The target is a nuclear transport factor 2 family protein from Alphaproteobacteria.

Target sequence: MRAEEYEARLRDAMLRGAVTELDELLSDDLIFTNQDGMRLSKSDDLAAHASGMLKIHTLDNCGAPEFRHLADATVVRIETEVTGSFDGQPFSGFFAYTRIWHREDERWKIIAGHCSPVTSGR

Starting nanobody, numbered sequentially like the target: QVKLEESGGGLVQAGGSLRLSCAASGSVIFISRMGWFRQAPGKEREFVADINRQSGSTYYADSVKGRFTIYRDNYKNTVYLQMNSLKPEDTAVYYCNARTPYYQVDYWGQGTQVTVSS

Modelled complex:
């Protein structure tokens, strides 16, 4: 698996709110835990993008991503600086993600993720 | 969009009780936490209490522990703050706050005045 390519596809899909591409990259069994401990499903994430409620304007990596490669999975840790809006309200900040890509036949899909805010020194 | 409507504020004598209510409407499926902040004249807005809407876990500022209780009615998308043993120091404008699951975006109510006379 070329994790950098999959992560780039994900980033592009998030920036464009590309629901069809996000649907291909996310496992139907996705478990995502947000910064408040709330569990979000694939359908929750797709609905946020499809509804226009979540709009991401910029999504910039803060340093190099970290990868751990296993036989049928790749763990990614990345910090990002993000700007966007939710329900018309602007946001910006630094966030750390951990994502697990899992091989399903000839494709790779995200099966788990976690997002935490990062205290910015800026 | 989410709208927060507060009610239940007013004038009360020290030692008395009030119950604040905050009803959320609109895109409420995108709210992960709801709670209360307060701001006294000349002071910064400070945290009072909040509740996780999914788990029901509650958190309180030290200054209100044992006197205030936050609880929810998820059917009505409403959170309540029961304030007992009120003190003049509790006098403030109380603001309802709701937080989204995405990028810590907050919604705020208009505020409701609580005045505790000695």
């Amino acid at each position: 698996m070329r994790a950098e390519e999959y992560e780039a596809r994900l980033r592009d899909a998030m920036l464009r709110g590309a629901v069809t591409e996000l649907d291909e990259l996310l496992s139907d069994d996705l478990i995502f835990t947000n910064q408040d401990g709330m569990r979000l499903s694939k359908s929750d994430d797709l609905a946020a993008h499809a509804s226009g409620m979540l709009k991401i304007h910029t999504l910039d990596n803060c340093g190099a991503p970290e990868f751990r490669h296993l036989a049928d999975a790749t763990v990614v840790r990345i910090e990002t600086e993000v700007t966007g809006s939710f329900d018309g309200q602007p946001f910006s900040g630094f966030f750390a993600y951990t994502r697990i890509w899992h091989r399903e036949d000839e494709r790779w899909k995200i099966i788990a993720g976690h997002c935490s805010p990062v205290t910015s020194g800026r | 969009q989410v709208k927060l409507e507060e009610s239940g504020g007013g004038l009360v004598q020290a030692g008395g009780s009030l119950r604040l209510s905050c009803a959320a409407s609109g895109s409420v499926i995108f709210i992960s936490r709801m709670g209360w902040f307060r701001q006294a004249p000349g002071k910064e807005r400070e945290f009072v209490a909040d509740i996780n809407r999914q788990s029901g876990s509650t958190y309180y500022a030290d200054s209100v522990k044992g006197r205030f209780t936050i609880y929810r009615d998820n059917y009505k998308n409403t959170v309540y703050l029961q304030m007992n043993s009120l003190k003049p120091e509790d006098t403030a404008v109380y603001y309802c706050n709701a937080r989204t699951p995405y990028y810590q975006v907050d919604y705020w109510g208009q505020g409701t005045q609580v005045t505790v006379s000695s």

Every structure here, and every verdict on whether a mutation helps binding, is computed rather than measured.

Problem: In the nanobody's CDR3, T100 rests on target F86, and Q104 on target Q35 and P117. What do T100K and Q104L do together?

Solution: They are predicted to destabilize the complex, so the starting design remains the parent, the best design so far. The variant has no reliable pose. A charged lysine may suit the aromatic F86 poorly, but either mutation could be responsible.

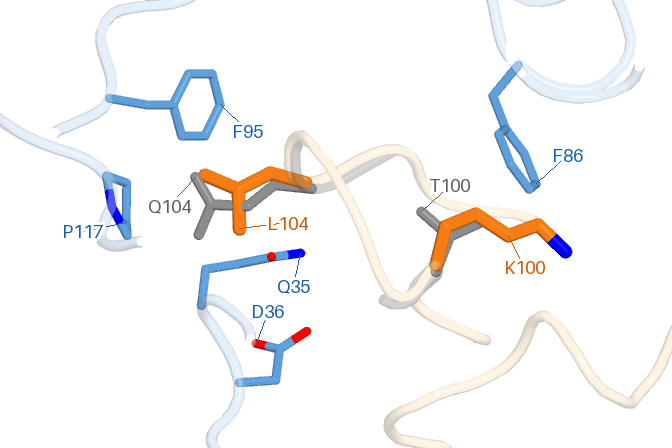
T100K and Q104L near target Q35, F86 and P117, with old side chains gray, new ones orange and target residues blue. In every panel, a dashed line is a polar contact in that particular model; a bond that most other predictions lack is treated as absent in the text.

Problem: S32 in CDR1 hydrogen-bonds to target D36 and touches M38. P101 in CDR3 lies against target L40, its backbone bonded to N34. How do S32T and P101E fare?

Solution: Predicted affinity falls, and the pair is dropped. The binding geometry is uncertain, though glutamate would plausibly be unwelcome beside a leucine and near the acidic D36.

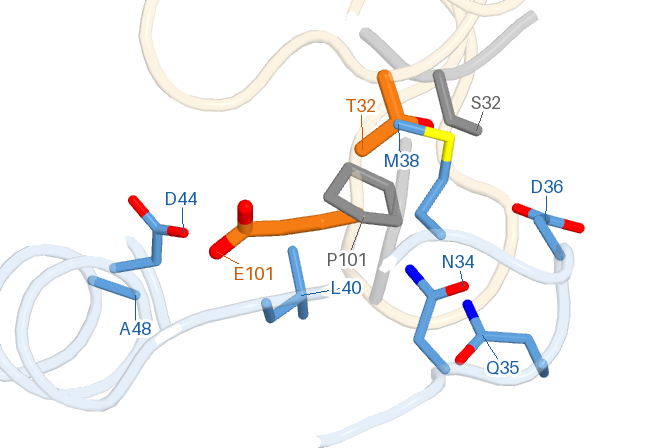
S32T and P101E with target N34, D36, M38 and L40.

Problem: This round pairs T100N with Q104Y. What follows for the sites facing target F86, Q35 and P117?

Solution: The complex is predicted to be less stable, and the parent stays. Without a dependable pose, contacts cannot show whether the more polar asparagine or the bulkier tyrosine is at fault.

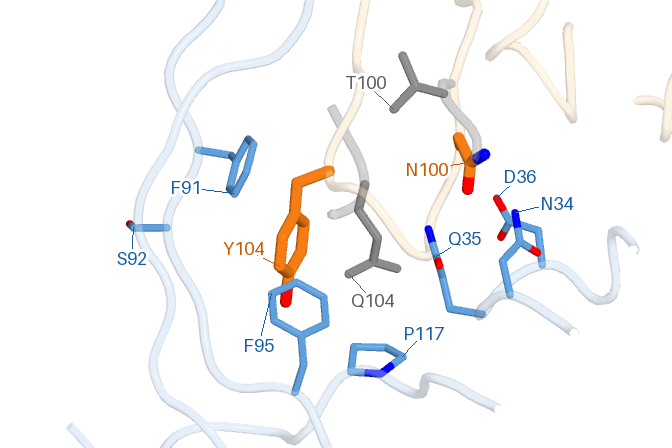
T100N and Q104Y, overlaid on the parent's pose, near target Q35, F95 and P117.

Problem: In CDR3, Y103 sits among target L54, V82, F91 and F95 and hydrogen-bonds to Y97, while Y107 bonds to target D87 and touches Q89. What comes of Y103L with Y107N?

Solution: Predicted binding weakens, and neither is kept. The variant cannot be placed with confidence. Both mutations remove aromatic rings, and leucine has no hydroxyl to offer Y97, which may contribute.

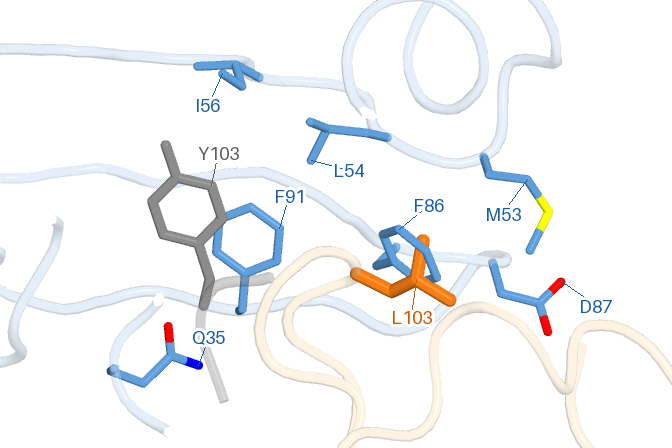
Y103L, overlaid on the parent's pose, near target L54, I56, F86 and F91.

Problem: What does Y103P do alone, in the same hydrophobic pocket of the target?

Solution: It is predicted to destabilize the complex and is discarded. No trustworthy pose emerges. Proline probably loses the tyrosine's reach and hydrogen bond, and it also constrains the loop backbone.

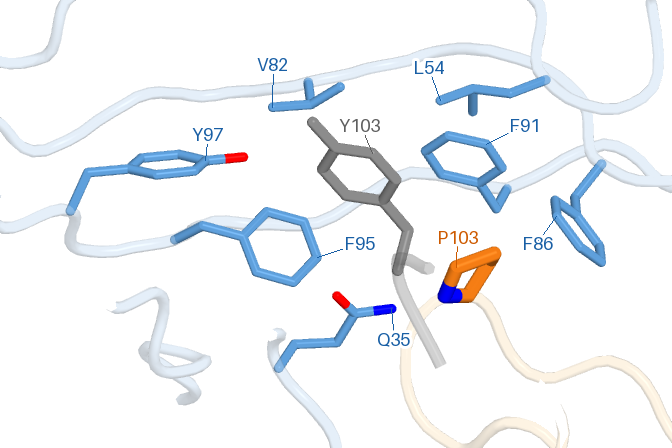
Y103P with target L54, V82, F91, F95 and Y97.

Problem: F30 in CDR1 lies on target A48, M53 and F86, and S32 bonds to target D36. What happens with F30V and S32Y?

Solution: Predicted affinity drops, leaving the parent in place. The pose is unresolved, but valine may cover too little of the hydrophobic patch, or tyrosine may crowd the serine's site.

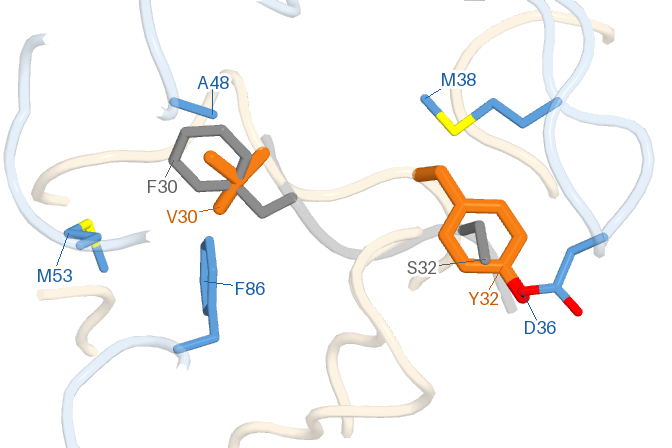
F30V and S32Y with target D36, M38, A48, M53 and F86.

Problem: F30 covers target A48, M53 and F86, and P101 meets target N34 and L40. How does the design respond to F30Y and P101A?

Solution: The pair is predicted to stabilize the complex, and this variant becomes the parent. Both residues keep the old contacts. In CDR2, N52 gains a hydrogen bond to the backbone of target D36, and Q54 reaches target M38. Replacing proline may let the loops settle differently, though the credit cannot be divided.

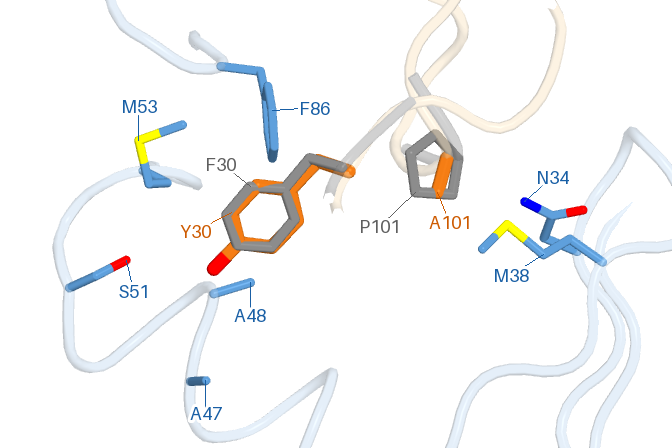
F30Y and P101A with target N34, A48, M53 and F86.

Problem: R33 in CDR1 forms a salt bridge with target D36, while D106 in CDR3 only grazes target Q89. What is the effect of R33K and D106E?

Solution: Predicted affinity rises, and both are carried forward. K33 still touches D36, but the salt bridge now comes from the nanobody's R99. E106 remains peripheral, and the nanobody's Q1 leaves target D87. Both mutations conserve charge, and these contacts do not clearly explain the gain.

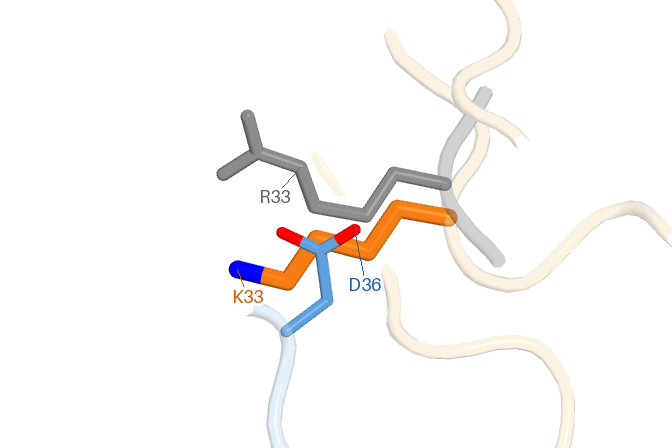
R33K beside target D36.

Problem: Y30 rests on target A48, M53 and F86. Y102 in CDR3 touches target L40, A48, L54 and F86 and bonds to the D44 backbone. What do Y30F and Y102P bring?

Solution: Predicted affinity falls sharply, so the parent stands. There is no credible pose. Y30F merely restores the starting residue, whereas proline removes a broadly packed ring, making Y102P the likelier cause.

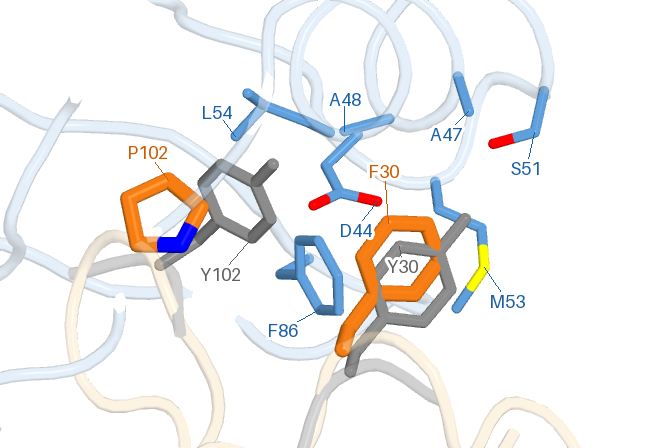
Y30F and Y102P with target D44, A48, M53, L54 and F86.

Problem: Y107 hydrogen-bonds to target D87 and Q89 in this parent. What if Y107F accompanies Y102P, at the site facing target L40 and L54?

Solution: This combination is predicted to destabilize the complex and is set aside. P102 makes a backbone bond to target Q35 but loses the tyrosine's packing, and neighbouring A101 lets go of target N34 and L40. F107 touches D87 and Q89 without hydrogen bonds. New CDR1 contacts with target M53 and D44 apparently cannot compensate.

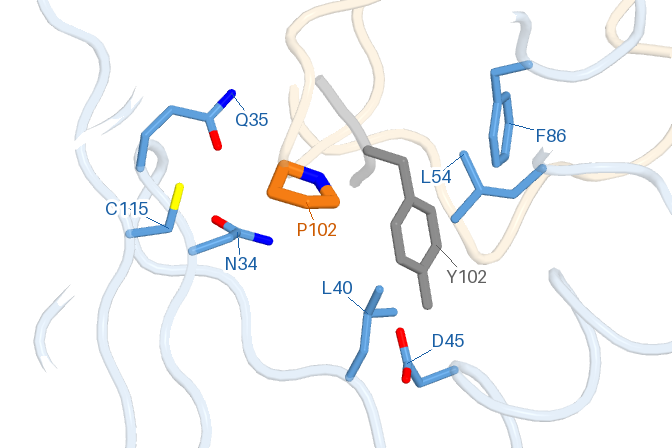
Y102P with target N34, Q35, L40, L54 and F86.

Problem: S27 in CDR1 just brushes target M53 and D87. What does S27N do?

Solution: Predicted affinity is essentially unchanged, and the parent is retained. N27 settles against M53, but this contact at the rim seems to add little.

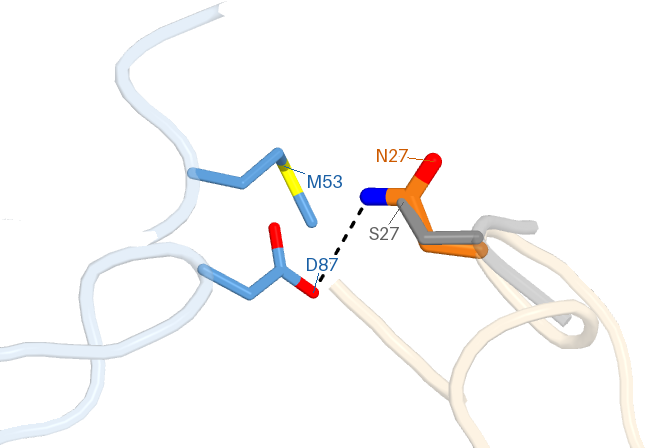
S27N with target M53 and D87.

Problem: Y107 offers hydrogen bonds to target D87 and Q89. How does Y107R compare?

Solution: Predicted affinity rises, making this the new parent. R107 forms a salt bridge with D87, bonds to its backbone and still touches Q89. Pairing opposite charges is the likely benefit. Elsewhere, the nanobody's Y30 takes over from Y102 in bonding to the target's D44 backbone, S27 meets target M53, and S32 loses its bond to target D36.

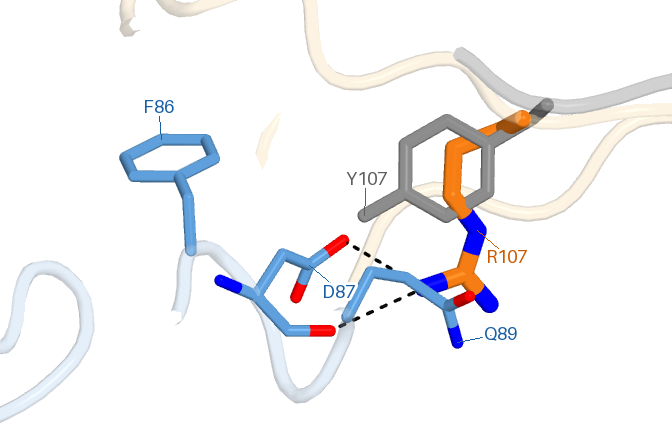
Y107R with target F86, D87 and Q89.

Problem: Y30 now bonds to the backbone of target D44 and A48 while covering M53 and F86. V105 in CDR3 nestles against target F86, Q89 and F91. What results from Y30R and V105F?

Solution: The pair is predicted to destabilize the complex severely and is not kept. No convincing pose is found. Arginine brings charge to a largely nonpolar patch, and phenylalanine may overfill the valine's space.

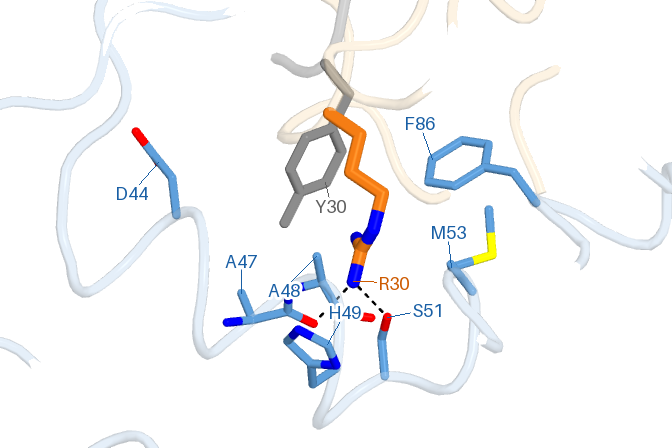
Y30R with target D44, A48, M53 and F86.

Problem: S27 touches target M53, and Y103 occupies the target pocket, bonded to Y97. How do S27L and Y103M fare?

Solution: Predicted affinity falls steeply, and the parent holds. L27 keeps the M53 contact. M103 still meets target V82, F91 and F95 but loses L54 and the Y97 bond, which suggests that a flexible hydrophobic chain cannot stand in for the tyrosine.

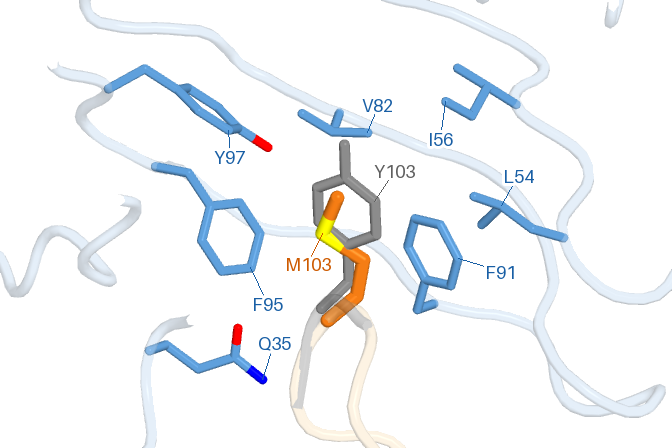
Y103M with target L54, V82, F91, F95 and Y97.

Problem: At the same two sites, facing target M53 and the pocket, what do S27N and Y103L do?

Solution: They lower predicted affinity and are dropped. N27 adds a hydrogen bond to target D87. L103 keeps target L54 and F91 but shifts toward G84 and S85, giving up V82, F95 and Y97. Since S27N alone was neutral in an earlier parent, the leucine probably accounts for the loss.

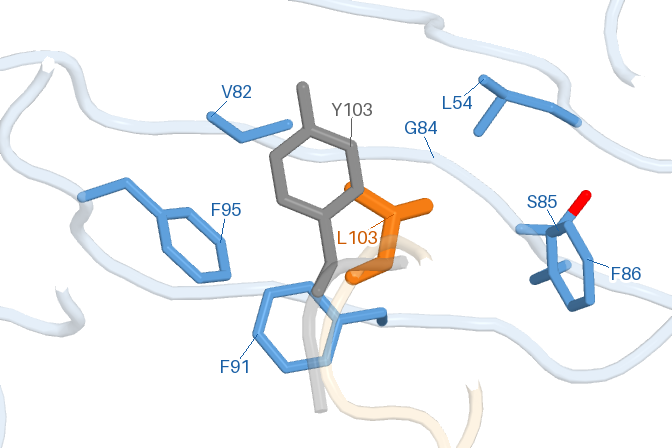
Y103L with target L54, V82, G84, S85, F91 and F95.

Problem: I29 in CDR1 skims target M38 and D44, while Y30 both packs and hydrogen-bonds around target D44 and A48. What follows from I29M and Y30M?

Solution: A less stable complex is predicted, so the parent remains. M29 hardly engages the target. M30 preserves contact with target A48, M53 and F86 but loses D44 and the backbone bonds, a plausible source of the decline.

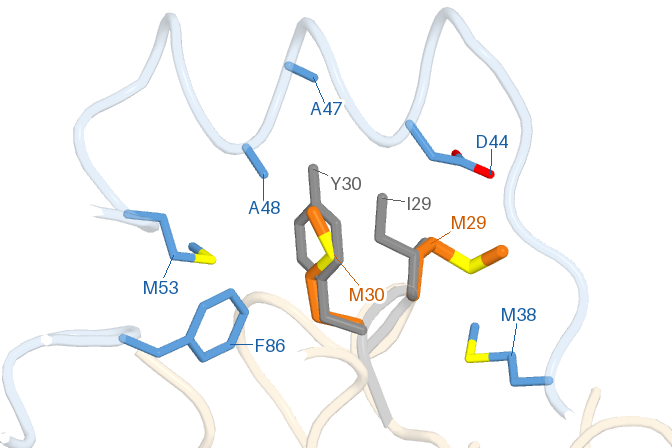
I29M and Y30M with target M38, D44, A48, M53 and F86.

Problem: Y30 spans target D44, A48, M53 and F86. What does Y30A do by itself?

Solution: Predicted affinity falls by a wide margin, and the mutation is rejected. A30 reaches only F86, and the nanobody's S32 and A101 both slip off target M38. The large side chain appears to supply contacts of its own and support those nearby.

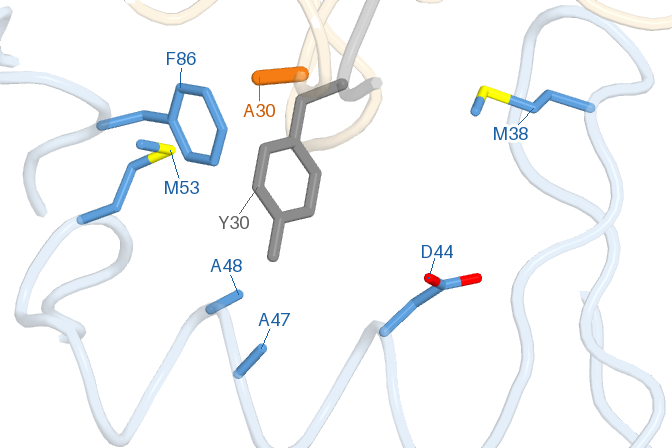
Y30A with target M38, D44, A48, M53 and F86.

Problem: A101 lies on target M38 and L40, its backbone bonded to N34, and Y103 reaches target Y97. What is the effect of A101L with Y103W?

Solution: Strong destabilization is predicted, and the parent is kept. The variant has no well-defined placement. Both side chains grow, so crowding is possible, and tryptophan lacks the tyrosine's hydroxyl.

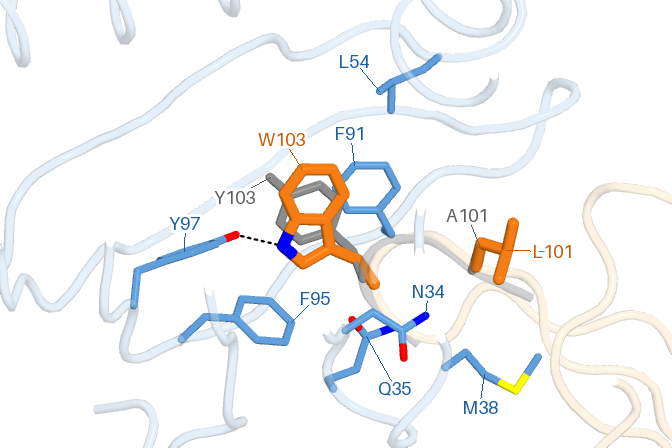
A101L and Y103W with target N34, M38, F91, F95 and Y97.

Problem: N52 in CDR2 bonds to the backbone of target D36, and A101 contacts target N34, M38 and L40. What do N52F and A101I do?

Solution: Predicted affinity declines, and neither is adopted. F52 loses the hydrogen bond and scarcely reaches D36. I101 keeps the alanine's contacts and adds target F86, but the nanobody's Y30 loses its bonds to target D44 and A48. The bulkier isoleucine may displace it, although N52F could matter as much.

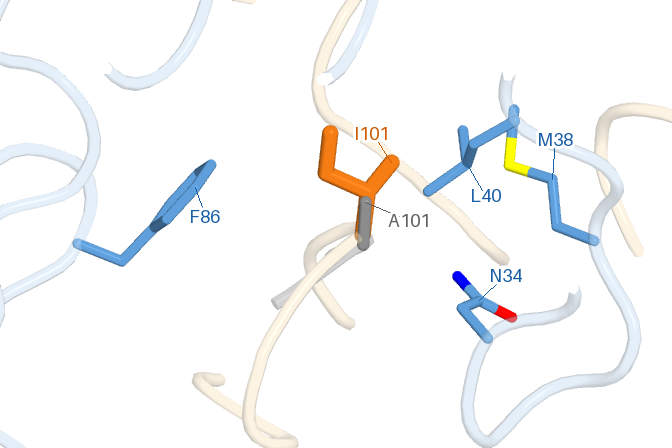
A101I with target N34, M38, L40 and F86.

The best design overall carries F30Y, R33K, P101A, D106E and Y107R. Its predicted affinity is far above that of the start, and its interface is modelled with moderate confidence.

Final sequence: QVKLEESGGGLVQAGGSLRLSCAASGSVIYISKMGWFRQAPGKEREFVADINRQSGSTYYADSVKGRFTIYRDNYKNTVYLQMNSLKPEDTAVYYCNARTAYYQVERWGQGTQVTVSS

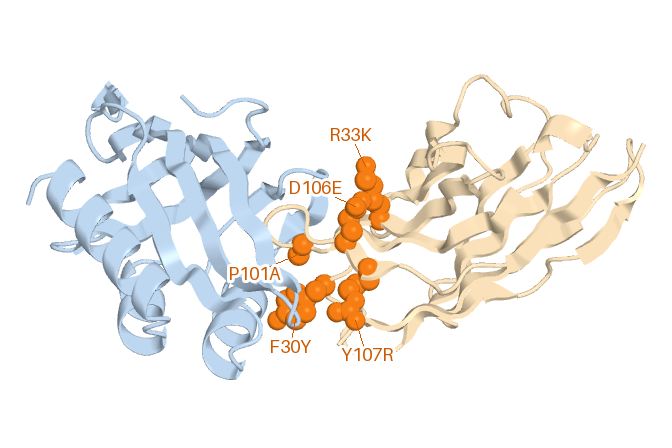
The whole final complex, with the target pale blue, the nanobody pale orange and the side chains that differ from the start as orange spheres.

The predictions favor tyrosines that both pack and hydrogen-bond on this target's hydrophobic surface. Nanobody Y30 covers target A48, M53 and F86 and bonds to the D44 and A48 backbone. Y102 lies across target L40, A48, L54 and F86 and bonds to D45. Y103 fills the pocket of target L54, V82, F91 and F95 and bonds to Y97. Beside them, compact residues appear to suit positions 100, 101 and 105, although these were changed only in pairs.

Around that core, the predictions favor positive charge facing the target's aspartates: R107 at D87, and K33 and R99 at D36, both of which form salt bridges in the final model. They also lean toward keeping the polar S32 and N52 near D36, while position 27 seems to matter little. They disfavor replacing the core tyrosines, whether with proline, alanine or other hydrophobic residues, and putting bulk or charge at position 101.